# Shaping a minibinder for a DUF5071 protein

The target is a DUF5071 domain-containing protein from Clostridiaceae.

Target sequence: MDSNILLNLSWNLSLDIQEEAICNIASIIDLNPKELLQPGSKEYWQNAAKVLFKLGYPKIREVIPGLLRWLQDINWPGSNIVMEVLGTIPKHVFIPYLEDAVIESLSEDDDIWIEGLSYFLEQFDLKESNFTSKEVYLALVKGSEFWK

Starting binder: KLRRRIRESADDQLEMAAAEIENYEDEENKDKAKEFFEFILSLIEKLREGEGEDNEEFLKAFYRELREKRIEFYFGR

All structures and binding outcomes here are computed predictions, with no experiment behind them.

## Helix 3 and the target's Asn75 loop

The first trial swaps binder Leu2 to Ile and Arg67 to Phe. Leu2, in helix 1, rests on target Ile112; Arg67, in helix 3, lies against target Ile74, Asn75 and Phe146. My guess from the prediction is that the pair strengthens binding, and this becomes the working design.

Ile2 keeps the same partner, while Phe67 settles against target Ile74, Met83 and Trp147. That hydrophobic patch probably suits a ring better than a charge, though neither swap is tested alone.

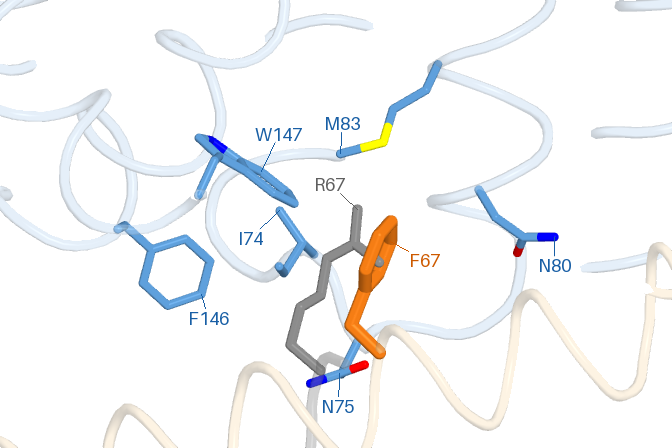
Arg67 to Phe, with the old side chain gray, the new one orange, and target residues including Ile74, Met83 and Trp147 blue. Throughout, dashed lines are the polar contacts of just the one model drawn; a bond that most other predictions lack is treated as absent in the text.

The next trial changes binder Arg64 to Asp and Phe67 to Asn. Arg64 leans on target Phe146 and hydrogen-bonds to its backbone, beside the patch Phe67 covers. Basically, the pair pushes predicted binding sharply downward and is dropped.

The variant cannot be placed reliably on the target, so its contacts are unknown. Short polar side chains plausibly serve this hydrophobic surface poorly.

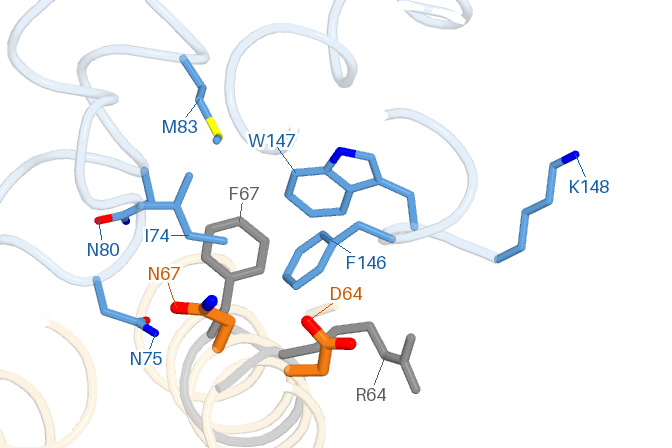
Arg64 to Asp and Phe67 to Asn, overlaid on the earlier pose near target Ile74, Met83, Phe146 and Trp147.

Binder Gln13 to Ile comes with Arg70 to Leu. Gln13, in helix 1, grazes target Asn75 and Pro77; Arg70 hydrogen-bonds to target Asn75, Asn80 and the backbone of Ile74 and Trp76. With both swaps in place, predicted binding falls, so neither is kept.

Ile13 brushes target Asn75, and Leu70 only rests on target Asn80. Leucine's side chain cannot donate hydrogen bonds to this polar loop, a likely source of the loss.

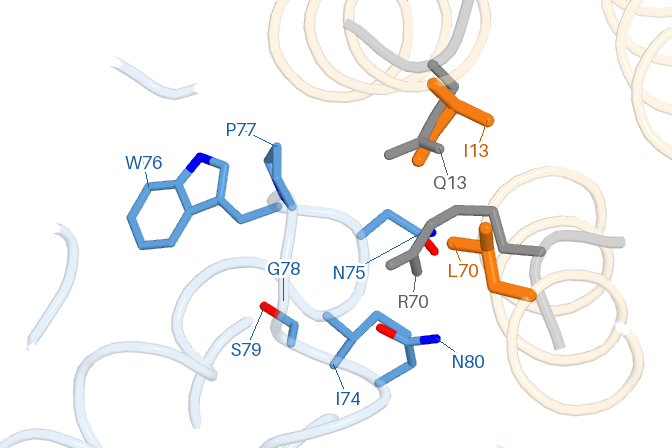
Arg70 to Leu and Gln13 to Ile beside target Ile74, Asn75, Trp76 and Asn80.

Another trial takes binder Glu15 to Lys and Phe67 to Leu. Glu15, in helix 1, lies on target Trp11, and Phe67 covers its hydrophobic patch. Due to these swaps, the modelled interaction is undermined, and the working design stands.

Lys15 hardly reaches target Trp11, while Leu67 holds target Ile74 and Trp147 but misses Met83. Leucine may be too small for the patch, although either loss of packing could be responsible.

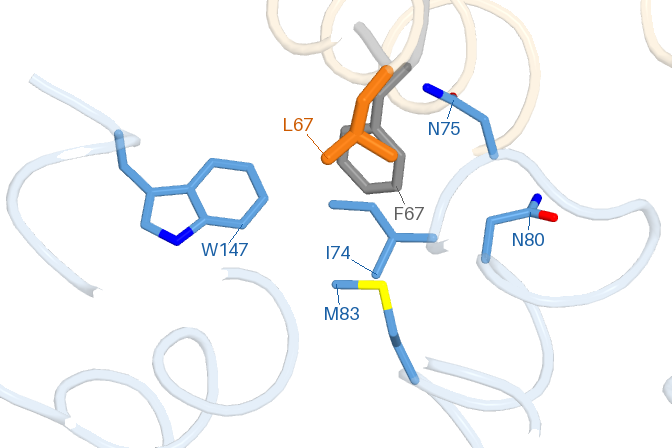
Phe67 to Leu among target Ile74, Met83 and Trp147.

## The target's Trp11 and Asn80 surfaces

In binder helix 1, Ala19 to Tyr accompanies Asn23 to Gly. Ala19 touches target Trp11; Asn23 meets target Leu15 and hydrogen-bonds to the backbone of Trp11 and Leu13. Per the prediction, the pair appears neutral, and it is set aside.

Tyr19 spreads over target Trp11 and Asn12, while Gly23 gives up the hydrogen bonds. Gain and loss may cancel, or both may matter little.

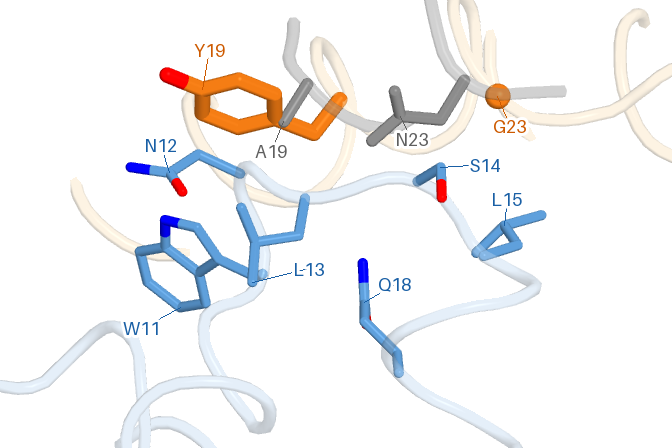
Ala19 to Tyr and Asn23 to Gly near target Trp11, Asn12, Leu13 and Leu15.

In binder helix 3, Leu66 to Ser joins Phe75 to Arg. The old residues sit on target Asn75 and Asn80, respectively. My guess from the model is that this leaves binding about unchanged, and neither swap carries forward.

Ser66 only skims its partner, and Arg75 finds no lasting one, suggesting that the original packing is dispensable.

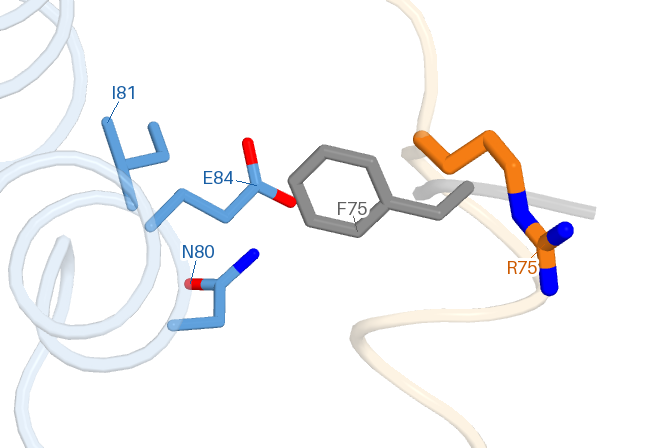
Phe75 to Arg near target Asn80, Ile81 and Glu84.

A single swap, binder Tyr74 to Trp, enlarges a helix 3 ring that touches target Gln46. Basically, it moves predicted binding almost nowhere, so tyrosine stays. Tryptophan makes only glancing contact with Gln46, and its extra surface apparently goes unused.

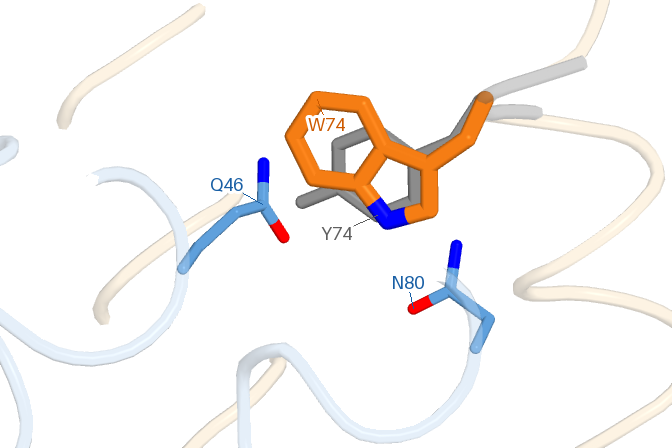
Tyr74 to Trp beside target Gln46 and Asn80.

Binder Met16 to Gln alters a helix 1 residue nestled against target Trp11, Gln46 and Pro77. With glutamine in place, predicted binding rises, and the swap enters the working design.

Gln16 retains only the packing on target Trp11, so the contacts do not explain the gain. Perhaps an amide is more comfortable near the polar target Gln46.

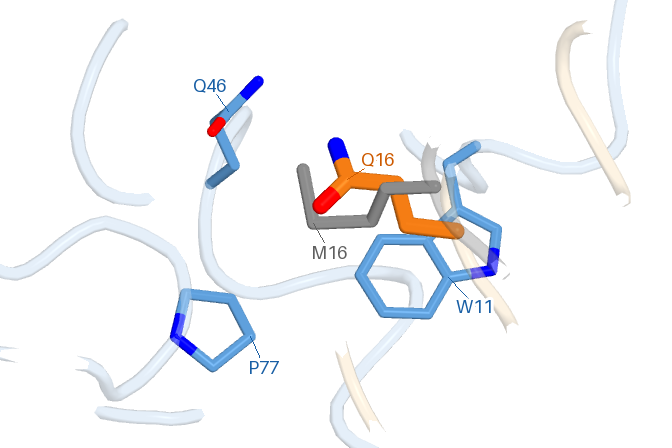
Met16 to Gln among target Trp11, Gln46 and Pro77.

The following trial pairs binder Tyr24 to Leu with Arg70 to His. Tyr24, in a loop, rests on target Leu15; Arg70 now hydrogen-bonds to target Ser79, Asn80 and the Ile74 backbone. Due to the pair, the predicted interaction is weakened, and both swaps are discarded.

Leu24 scarcely meets target Leu15, and His70 only brushes target Gln46 and Asn80. Histidine probably lacks arginine's reach, though the loop swap may share the blame.

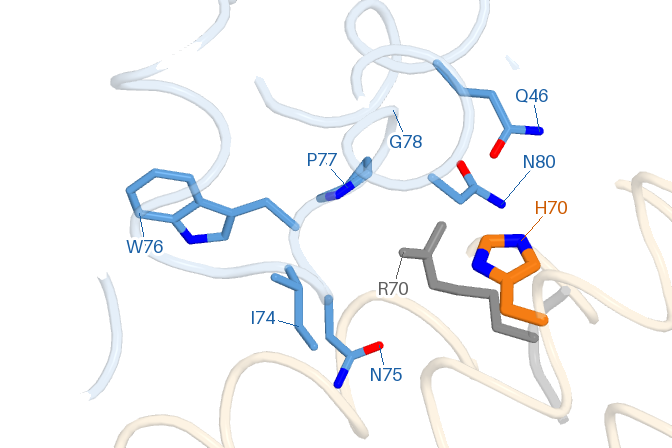
Arg70 to His near target Gln46, Ile74, Asn75 and Asn80.

## Around the target's Phe146, Lys42 and Ile112

Binder Ile44 to Leu is tried with Arg64 to Lys. Ile44, in helix 2, has no regular target partner; Arg64 lies on target Phe146 and Trp147 and bonds to the backbone of Trp147 and Lys148. Per the calculation, the pair appears to boost binding, and both are adopted.

Lys64 keeps those contacts and adds a hydrogen bond to the target's Phe146 backbone. That may help, or Leu44, still off the interface, may settle the binder's own fold.

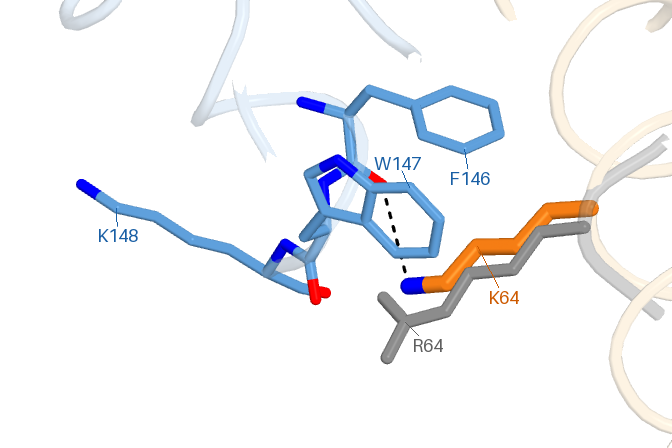
Arg64 to Lys beside target Phe146, Trp147 and Lys148.

Next come binder Glu8 to Lys and Asn23 to Ser, both in helix 1. Glu8 forms a salt bridge with target Lys42 but sits near the like-charged Asp73; Asn23 here bonds to the target's Asn12 backbone. My guess is that predicted binding is essentially unchanged, so the working design stays.

Lys8 faces the positive target Lys42, and Ser23 makes only faint contacts. Neither original interaction seems essential.

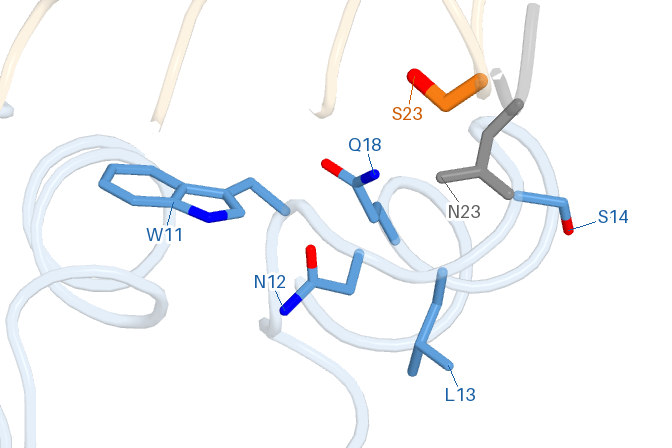
Asn23 to Ser near target Trp11, Asn12, Leu13 and Gln18.

Binder Arg5 to Lys changes a helix 1 residue that touches target Ile112, forms a salt bridge with Asp110 and bonds to the Gln72 backbone. Basically, the swap pushes computed binding upward and is retained.

Lys5 keeps only the contact with target Ile112, while binder Glu8 gains a hydrogen bond to target Trp76. The benefit may be indirect, since lysine's own contacts do not account for it.

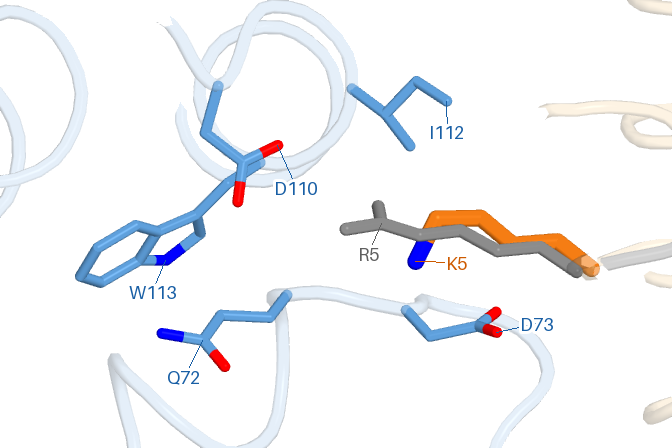
Arg5 to Lys near target Gln72, Asp110 and Ile112.

Binder Lys1 to Ser is combined with Tyr63 to Ala. Lys1, at the chain's tip, touches target Ile112. Tyr63, in helix 3, lies across target Asp73, Ile74, Asn75, Ile112 and Phe146, hydrogen-bonding to the Asn75 loop. With these swaps in place, expected binding rises, and both carry forward.

Ser1 lets go of the target, and Ala63 keeps just its backbone bond to target Asn75. However, binder Ser9, Asp12 and Gln13 gain contacts with target Asp73, Pro77 and Asn75, respectively. Removing bulk may let helix 1 sit better on the loop.

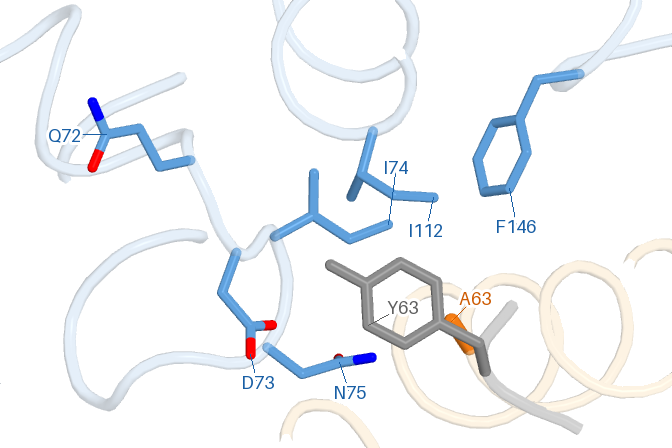
Tyr63 to Ala among target Asp73, Ile74, Asn75, Ile112 and Phe146.

## Helix 1, from the target's Leu15 to Asp73

This trial swaps binder Glu20 to Leu and Ile21 to Val. Glu20 grazes target Gln46, and Ile21 makes no sustained contact with the target. Due to the pair, the modelled interaction is reinforced, and both join the working design.

Leu20 merely brushes target Leu15, Val21 stays off the interface, and binder Gln16 trades a hydrogen bond with target Gln46 for packing. These small shifts offer no clear explanation.

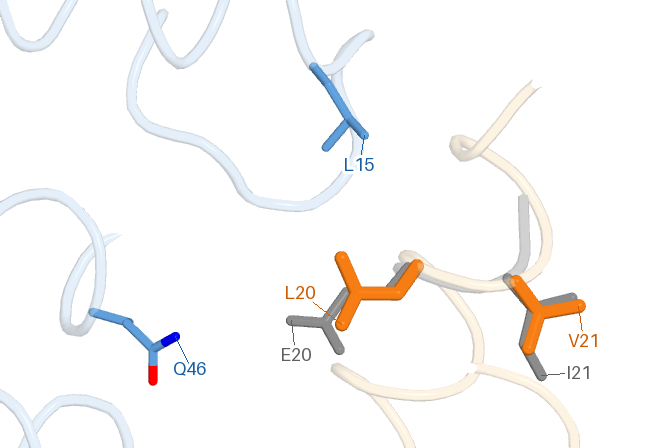
Glu20 to Leu and Ile21 to Val with target Leu15 and Gln46.

Binder Asn23 to Leu comes with Phe75 to Lys. Asn23 bonds to the backbone of target Trp11 and Leu13, while Phe75 covers target Asn80, Ile81 and Glu84. Per the model, the pair appears neutral, and it is left out.

Leu23 rests on target Leu13 and Leu15, and Lys75 has no stable partner. Both positions again look tolerant.

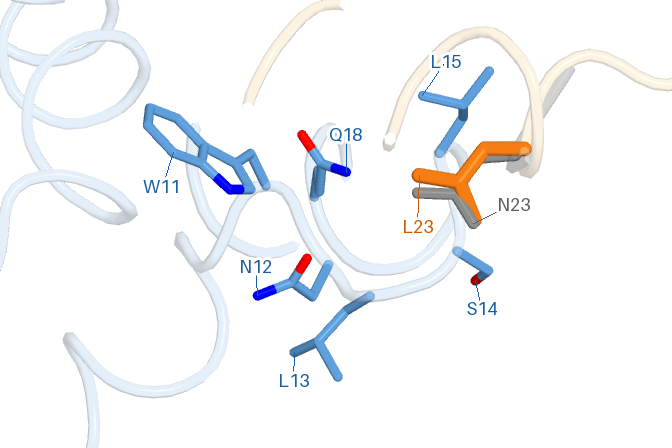
Asn23 to Leu near target Trp11, Leu13 and Leu15.

Binder Lys5 to Met is paired with Ser9 to Gly. Lys5 now only skims target Asp73; Ser9 hydrogen-bonds to that residue and tucks against target Asn75 and Trp76. My guess from the prediction is that the pair weakens binding, so it is rejected.

Met5 gains packing on target Asp73 and Ile112, but Gly9 retains only a light touch on target Asn75. The missing hydroxyl and glycine's tendency to loosen helices are plausible causes, though Met5 may contribute.

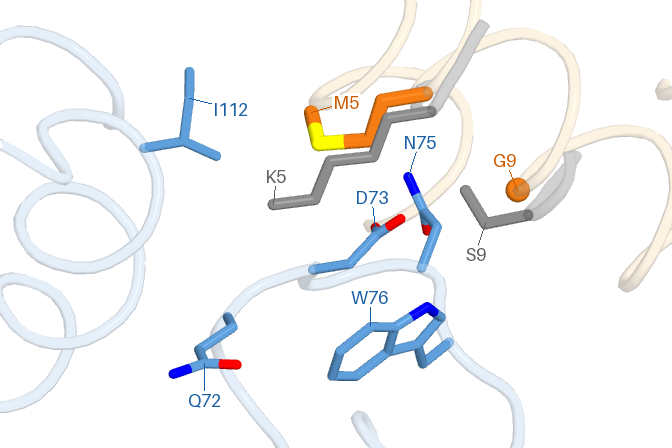
Lys5 to Met and Ser9 to Gly near target Asp73, Asn75, Trp76 and Ile112.

## The interface as a whole

The best design carries Lys1 to Ser, Leu2 to Ile, Arg5 to Lys, Met16 to Gln, Glu20 to Leu, Ile21 to Val, Ile44 to Leu, Tyr63 to Ala, Arg64 to Lys and Arg67 to Phe. It is predicted to bind far better than the start, with a confidently modelled interface.

Final binder: SIRRKIRESADDQLEQAAALVENYEDEENKDKAKEFFEFILSLLEKLREGEGEDNEEFLKAFAKELFEKRIEFYFGR

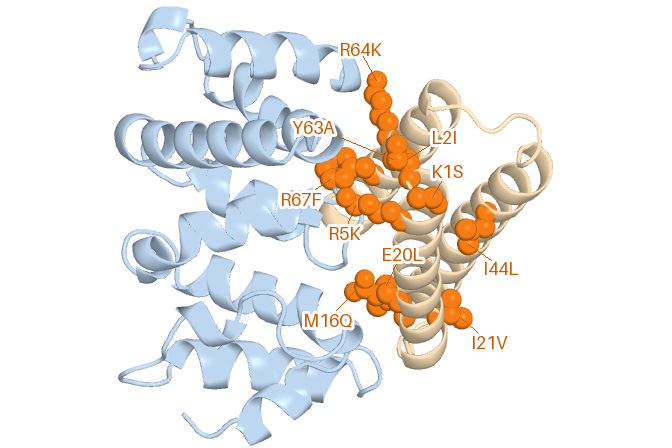
The final complex, with the target pale blue, the binder pale orange and side chains that differ from the start as orange spheres.

On binder helix 3, the predictions favor an aromatic ring at 67 for target Ile74, Met83 and Trp147, and a long hydrogen-bond donor, arginine, at 70 for the target's Asn75 loop and Asn80. They also favor lysine at 64 against the target's terminal backbone and a small residue at 63. On helix 1, they favor lysine at 5, serine at 9 for target Asp73, and glutamine at 16 beside target Trp11. Only the preferences at 5 and 16 rest on single swaps; the others are inferred from pairs.

Binder positions 19, 23, 66, 74 and 75 seem to accept the alternatives tried, and more contact does not always mean better predicted binding. The predictions argue against short polar residues at 64 and 67 together, leucine at 67, leucine or histidine at 70, and glycine at 9.